Design review of a nanobody against a Pamexvirus CCHC-type domain-containing protein

The target was a CCHC-type domain-containing protein from an unclassified Pamexvirus, possibly a single domain of it.

Target sequence: MGDKKCTACGGSGHTAASCPWFKDYALTDGFKLAVQRIARTGCWHWRGGRDVKTGEPRCHRKGKRVRAALVAWEAVHGALPVGQRLVRACGDSTCVNPAHHFHEAAA

Starting nanobody, numbered sequentially rather than by an antibody scheme: QVQLVESGGGLVQAGGSLRLSCAASGRDFDDAAVGWFRQAPGKERDIVAAIIWSNGNPYYADSVKGRFTISRDNAKNTVYLQMNSLKPEDTAVYYCNARSVDYSLGRLAMSWGQGTQVTVSS

In silico complex, binder last:
Amino acid sequence: MGDKKCTACGGSGHTAASCPWFKDYALTDGFKLAVQRIARTGCWHWRGGRDVKTGEPRCHRKGKRVRAALVAWEAVHGALPVGQRLVRACGDSTCVNPAHHFHEAAA
Amino acid sequence: QVQLVESGGGLVQAGGSLRLSCAASGRDFDDAAVGWFRQAPGKERDIVAAIIWSNGNPYYADSVKGRFTISRDNAKNTVYLQMNSLKPEDTAVYYCNARSVDYSLGRLAMSWGQGTQVTVSS
């Protein structure tokens, strides 16, 4: 019996925690529940906490507040190398989709 | 799986122009973004420009703004980098990178091209 709609994809029969869109991602259930994909753009809209000064999506990882986009990016690319920063290419300040983020040397 | 082939590199005098192409073959991309990176000797590979496939929105690194233009041709599944007002500092191997979420498989798909050399002489 299908339950409620998935908060990430809108589909029935699963929650965001078990959503097939995230099966190969090393992400917590809480992270997955905070994501909503925007079909028009492919952006992953973040519904969780945001930095009060910059508006940047933030979450907790091992008790420390970190950029949510970095958590998603590192879940699929491995650790961001020292001296690199993560830039968002899509222009949507709520987006945490790792496909929409690129690394670059920090100035 | 996506294969990427870069072309259009070469030797050019400072102030000149080059147009790089990145032709993609294989499957289409959901949520795809295509980026051009460059790597000069002894340096790390850095983003130069990127384009979001769904809407064509471009991103440019500060060092190339106003000089480089990224664009796409959906019919040819190809991304272009028009490089104008080239400087010796632009000398590098330029790499195309494509990434997308494959929602049917639940994973991020990522590919790099082989690289194309751009050399800007003074």

All structures and binding outcomes here were computed, not measured.

The first design made the binder change Tyr103→Gly in CDR3, where the tyrosine lay against target Trp21 and Arg37 and hydrogen-bonded to Arg37 and Trp44. The variant was predicted to be a weaker binder than the starting nanobody. Glycine only grazed target Pro20 and Trp21, and binder Asp31 lost its hydrogen bond to target Asn97. Removing the ring and its hydroxyl probably cost both packing and polar anchoring.

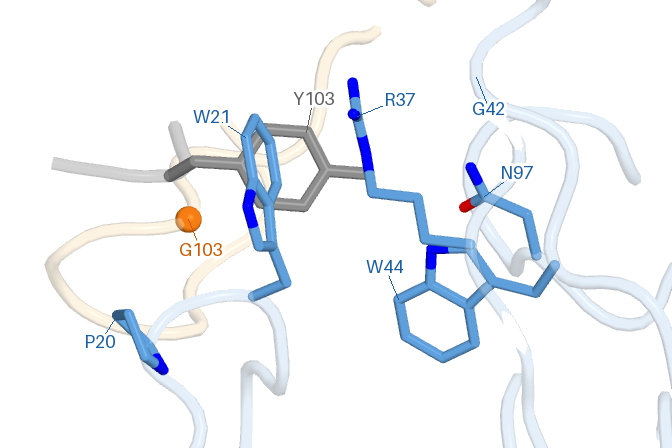
Tyr103→Gly, with the old side chain in gray, the new one in orange and target residues, including Trp21, Arg37 and Trp44, in blue. The close-ups each come from a single predicted structure, whose polar contacts are dashed; the discussion ignores those that don't recur across predictions.

Ile52→Glu replaced a CDR2 residue resting on target Ala89, Cys90 and His100. When it was introduced, predicted binding was greatly weakened. No reliable bound arrangement emerged, perhaps because a carboxylate is costly to bury against a largely nonpolar patch.

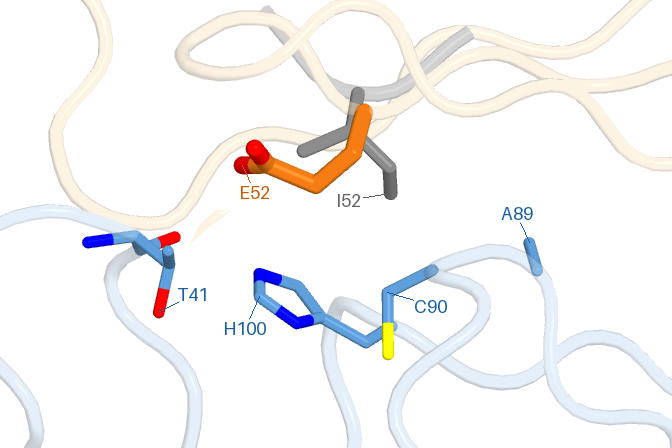
Ile52→Glu beside target Thr41, Ala89, Cys90 and His100.

Tyr103→Asn returned to the tyrosine that met target Trp21, Arg37 and Trp44. This variant performed far worse in prediction than the current lead, still the starting nanobody, and could not be placed with confidence. A short amide probably could not replace the aromatic ring, though why it fared worse than glycine was unclear.

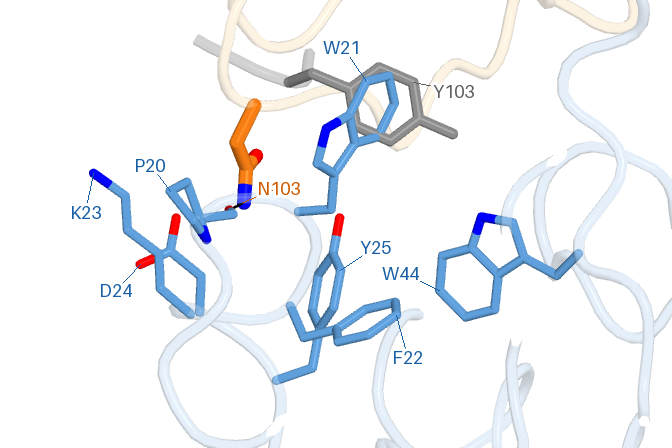
Tyr103→Asn with target Pro20 through Tyr25 and Trp44.

Next came Gly106→Arg, at a CDR3 glycine whose backbone hydrogen-bonded to that of target Asp24. Computed binding was diminished. Arginine leaned on target Asp24 and Tyr25 and neighbouring CDR3 residues gained contacts, but binder Phe37, Ile47 and Tyr59 lost touch with target His103, Glu104 and Val87, respectively. Accommodating the long side chain may have shifted the whole nanobody.

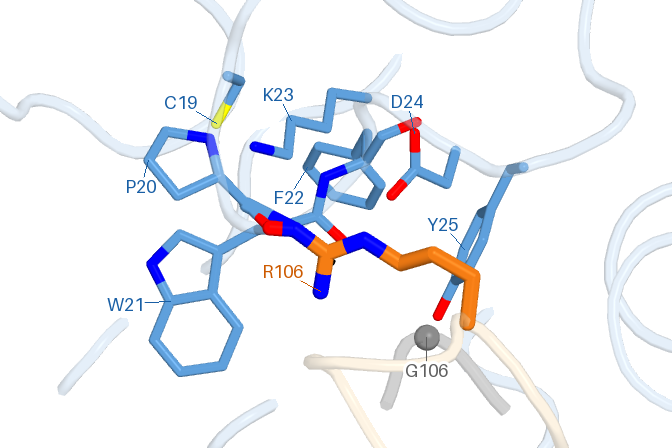
Gly106→Arg near target Cys19 through Tyr25, with the old binder overlaid on the new pose.

Val101→Ile altered a CDR3 residue that sat against target Trp44. Judged against the current lead, its predicted hold was firmer, and the change was carried forward. Isoleucine kept Trp44 and also reached target Pro98 and Ala99, while binder Leu108 picked up Pro98 too. The extra carbon likely filled nonpolar space well enough to outweigh the hydrogen bonds lost by binder Tyr59 and Gly106.

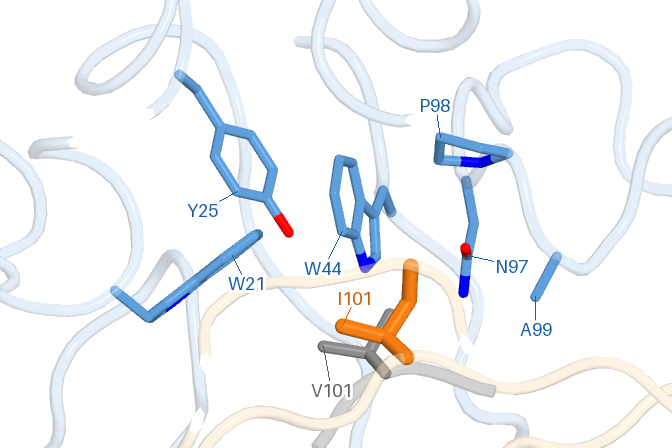
Val101→Ile among target Trp21, Tyr25, Trp44, Pro98 and Ala99.

Arg107→Trp changed a CDR3 residue that now only brushed target Tyr25. It sharply weakened predicted affinity, leaving no dependable model of the complex. So slight an original contact did not explain the loss, although the bulky ring may have disturbed the loop.

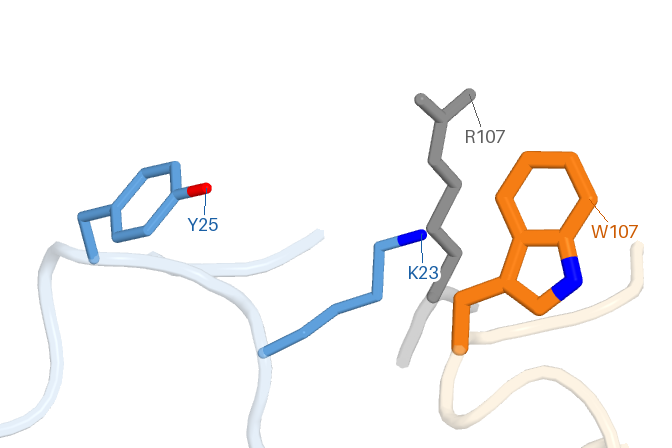
Arg107→Trp near target Lys23 and Tyr25.

Arg107→Ser put a small polar residue at the same spot beside target Tyr25. The variant was modelled as a weaker binder than the current lead. Serine skimmed Tyr25 just as arginine had, so the contacts again gave no explanation. Both replacements removed a positive charge, which may have mattered.

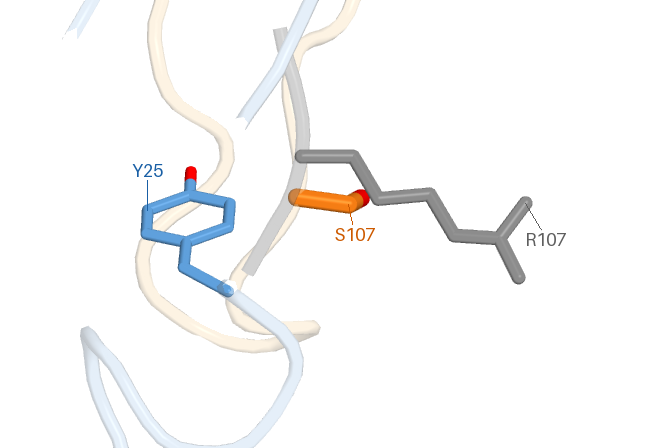
Arg107→Ser beside target Tyr25.

Ala50→Trp enlarged a CDR2 residue that touched target Phe102. With it in the current lead, computed binding was severely weakened, and the binder's placement became uncertain. The rigid indole was probably too large for the space there.

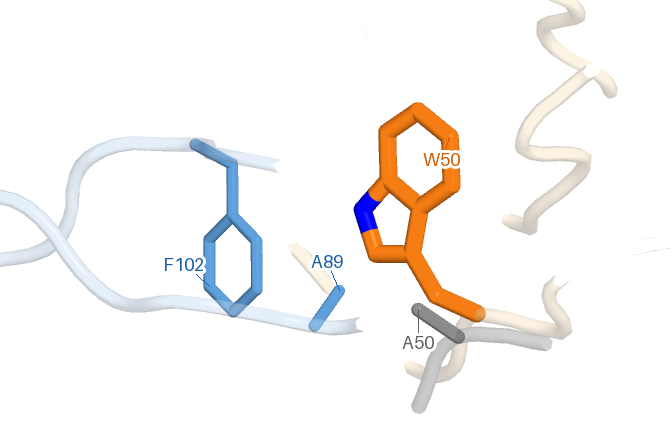
Ala50→Trp with target Ala89 and Phe102.

Tyr59→Arg replaced a CDR2 ring lying across target Val87 and Ala89. The variant was predicted to perform worse than the current lead. Arginine kept those contacts and added a hydrogen bond to the backbone of target Arg88. A flexible, charged chain presumably suited this nonpolar surface less well than a flat ring, even with the added bond.

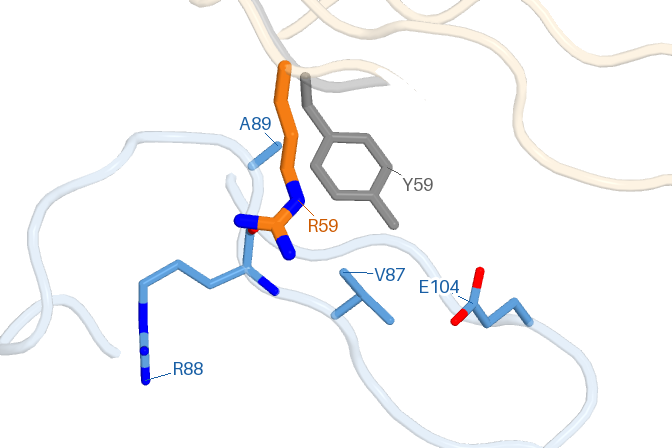
Tyr59→Arg with target Val87, Arg88, Ala89 and Glu104.

The following design carried Asn57→Thr in CDR2, where asparagine hydrogen-bonded to the backbone of target Cys90. Predicted binding was enhanced, and this became the current lead, with Ile101 retained. Threonine rested against Cys90 without that bond. Its compact, methyl-bearing side chain may have fitted better than an amide that could bond equally well to water.

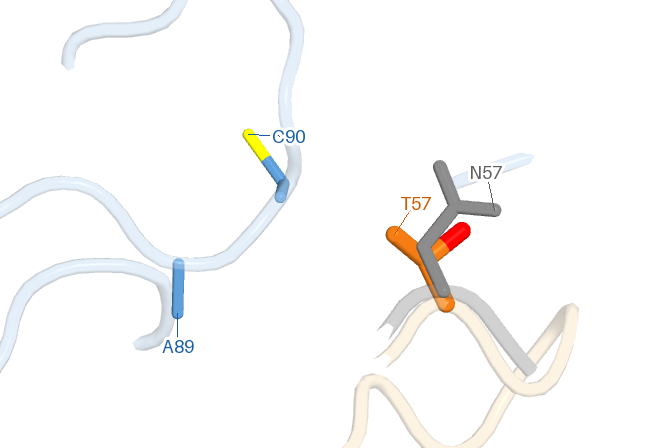
Asn57→Thr beside target Ala89 and Cys90.

Ala50→Leu revisited the alanine next to target Phe102. Its modelled hold on the target was firmer than the current lead's, and the change was kept. Leucine spanned target Ala89 and Phe102, and binder Tyr59 also reached Phe102, although binder Ala33, Phe37 and Ile52 gave up some packing. The space apparently had room for a medium aliphatic chain but not for tryptophan.

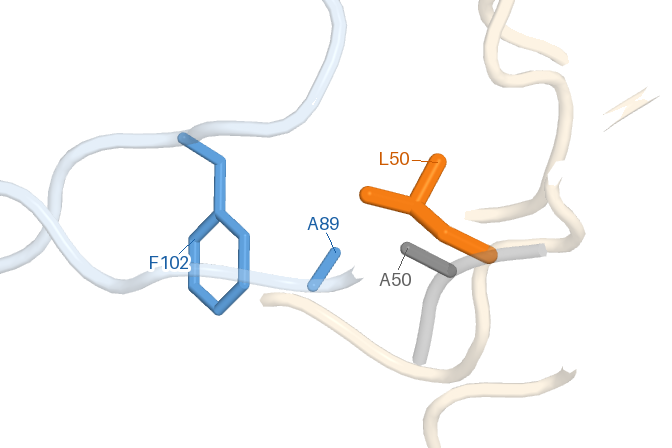
Ala50→Leu with target Ala89 and Phe102.

Leu108→Val shortened a CDR3 residue nestled among target Trp73, Val76, His77, Pro98 and Ala99, its backbone hydrogen-bonded to that of Val76. The change greatly weakened expected affinity. Valine kept only the packing against Val76 and Pro98. Binder Ile101 lost Pro98, and binder Tyr103 let go of target Trp44 while gaining a hydrogen bond to Arg37. Leucine's reach probably both filled this site and held the loop in position.

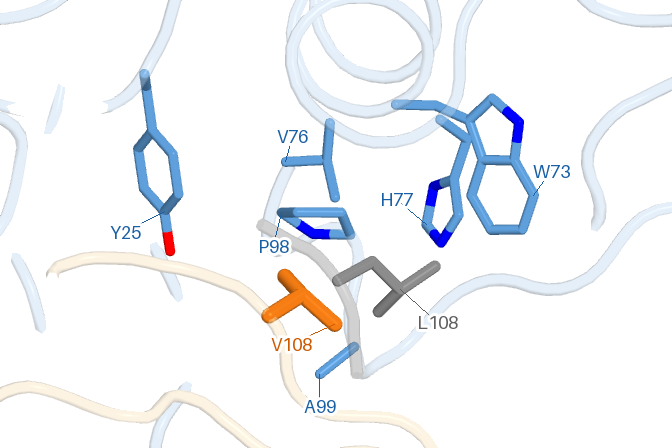
Leu108→Val among target Trp73, Val76, His77, Pro98 and Ala99.

Ser54→Thr changed a CDR2 serine that touched target Thr41 and hydrogen-bonded to the backbones of Arg40 and Thr41. In predicted binding it was essentially no different from the current lead, so serine stayed. Threonine lay against both residues without the hydrogen bonds, suggesting a roughly even trade of polar contact for packing.

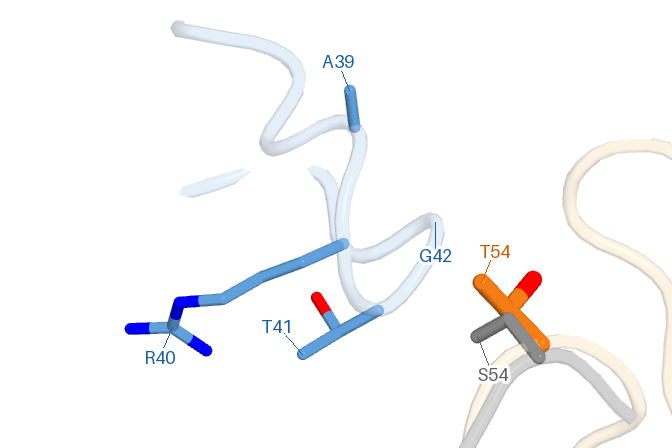
Ser54→Thr beside target Ala39 through Gly42.

Leu105→Ile altered a CDR3 residue in only glancing contact with target Asp24. It left computed binding essentially unchanged and was not adopted. Isoleucine merely grazed target Tyr25 instead, so the branching of this side chain probably mattered little.

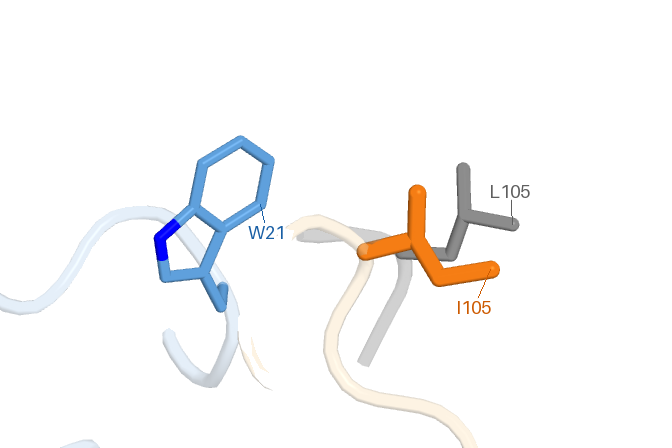
Leu105→Ile with target Trp21.

Ser54→Pro went back to the serine bonded to the target backbone at Arg40 and Thr41. The variant performed far worse in prediction than the current lead. Proline touched only Arg40, to whose backbone binder Asn55 now bonded, while binder Leu50 lost target Phe102 and binder Tyr59 lost target Val87. Since threonine had shed the same hydrogen bonds harmlessly, the likelier cause was proline's constrained backbone distorting CDR2.

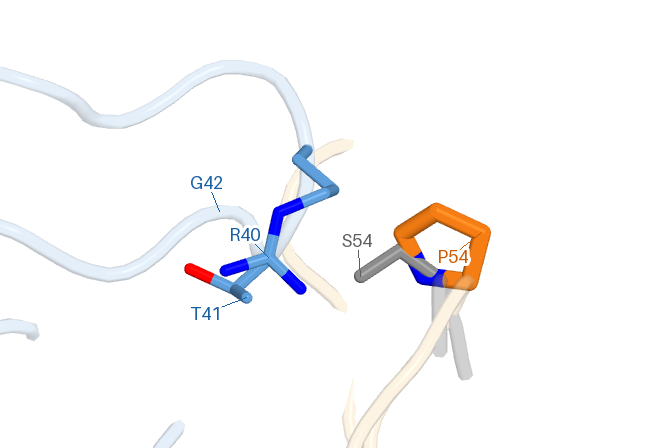
Ser54→Pro beside target Arg40, Thr41 and Gly42.

Tyr103→Gly was then made in the current lead, where the ring lay against target Trp21, Arg37 and Trp44 and hydrogen-bonded to Trp44. Predicted binding was greatly diminished. Glycine scarcely reached target Pro20 and Trp21. Binder Asp31 and Ile101 gained contact with Trp21, but Ile101 lost target Pro98 and Ala99, and binder Leu108 lost target Trp73. The tyrosine seemed to support its neighbours' contacts as well as making its own.

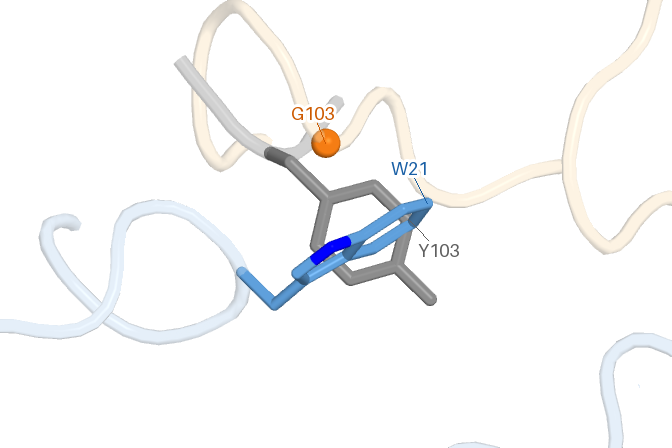
Tyr103→Gly near target Trp21, with the old binder overlaid on the new pose.

The best design overall was Ala50→Leu + Asn57→Thr + Val101→Ile. It was predicted to bind far better than the starting nanobody, and its interface was modelled with confidence.

Final sequence: QVQLVESGGGLVQAGGSLRLSCAASGRDFDDAAVGWFRQAPGKERDIVALIIWSNGTPYYADSVKGRFTISRDNAKNTVYLQMNSLKPEDTAVYYCNARSIDYSLGRLAMSWGQGTQVTVSS

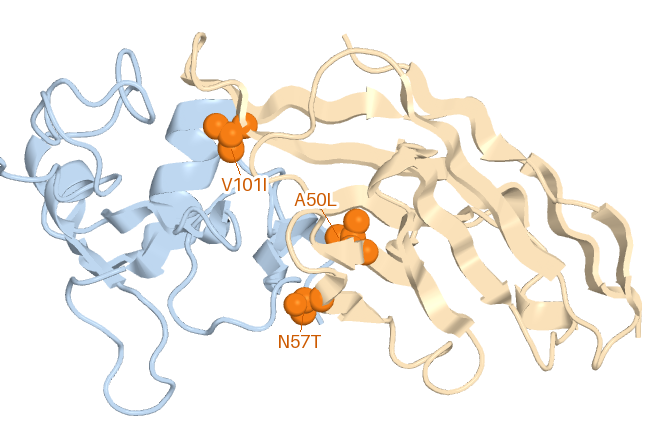
The whole final complex, with the target in pale blue, the binder in pale orange and the changed side chains Leu50, Thr57 and Ile101 as orange spheres.

For this target, the predictions favored well-fitted hydrophobic side chains on both CDR3 and CDR2. In CDR3 that meant tyrosine at 103 against target Trp21, Arg37 and Trp44, isoleucine at 101 bridging Trp44, Pro98 and Ala99, and leucine at 108 reaching the target helix at Trp73, Val76 and His77. In CDR2 it meant leucine at 50 and tyrosine at 59 over target Val87, Ala89 and Phe102, isoleucine at 52 against Cys90 and His100, threonine at 57, and a small hydroxyl-bearing residue at 54. Binder Asp31, salt-bridged to target Arg37, and binder Arg99, bonded to the backbone of target His101, supplied polar contacts, while framework Phe37 and Ile47 flanked target Phe102, though none of these was varied.

The predictions disfavored shrinking binder Tyr103 or Leu108, placing glutamate at 52 or arginine at 59, crowding position 50 with tryptophan or 106 with arginine, and putting proline at 54. They also favored keeping Arg107, even though it made little direct contact with the target.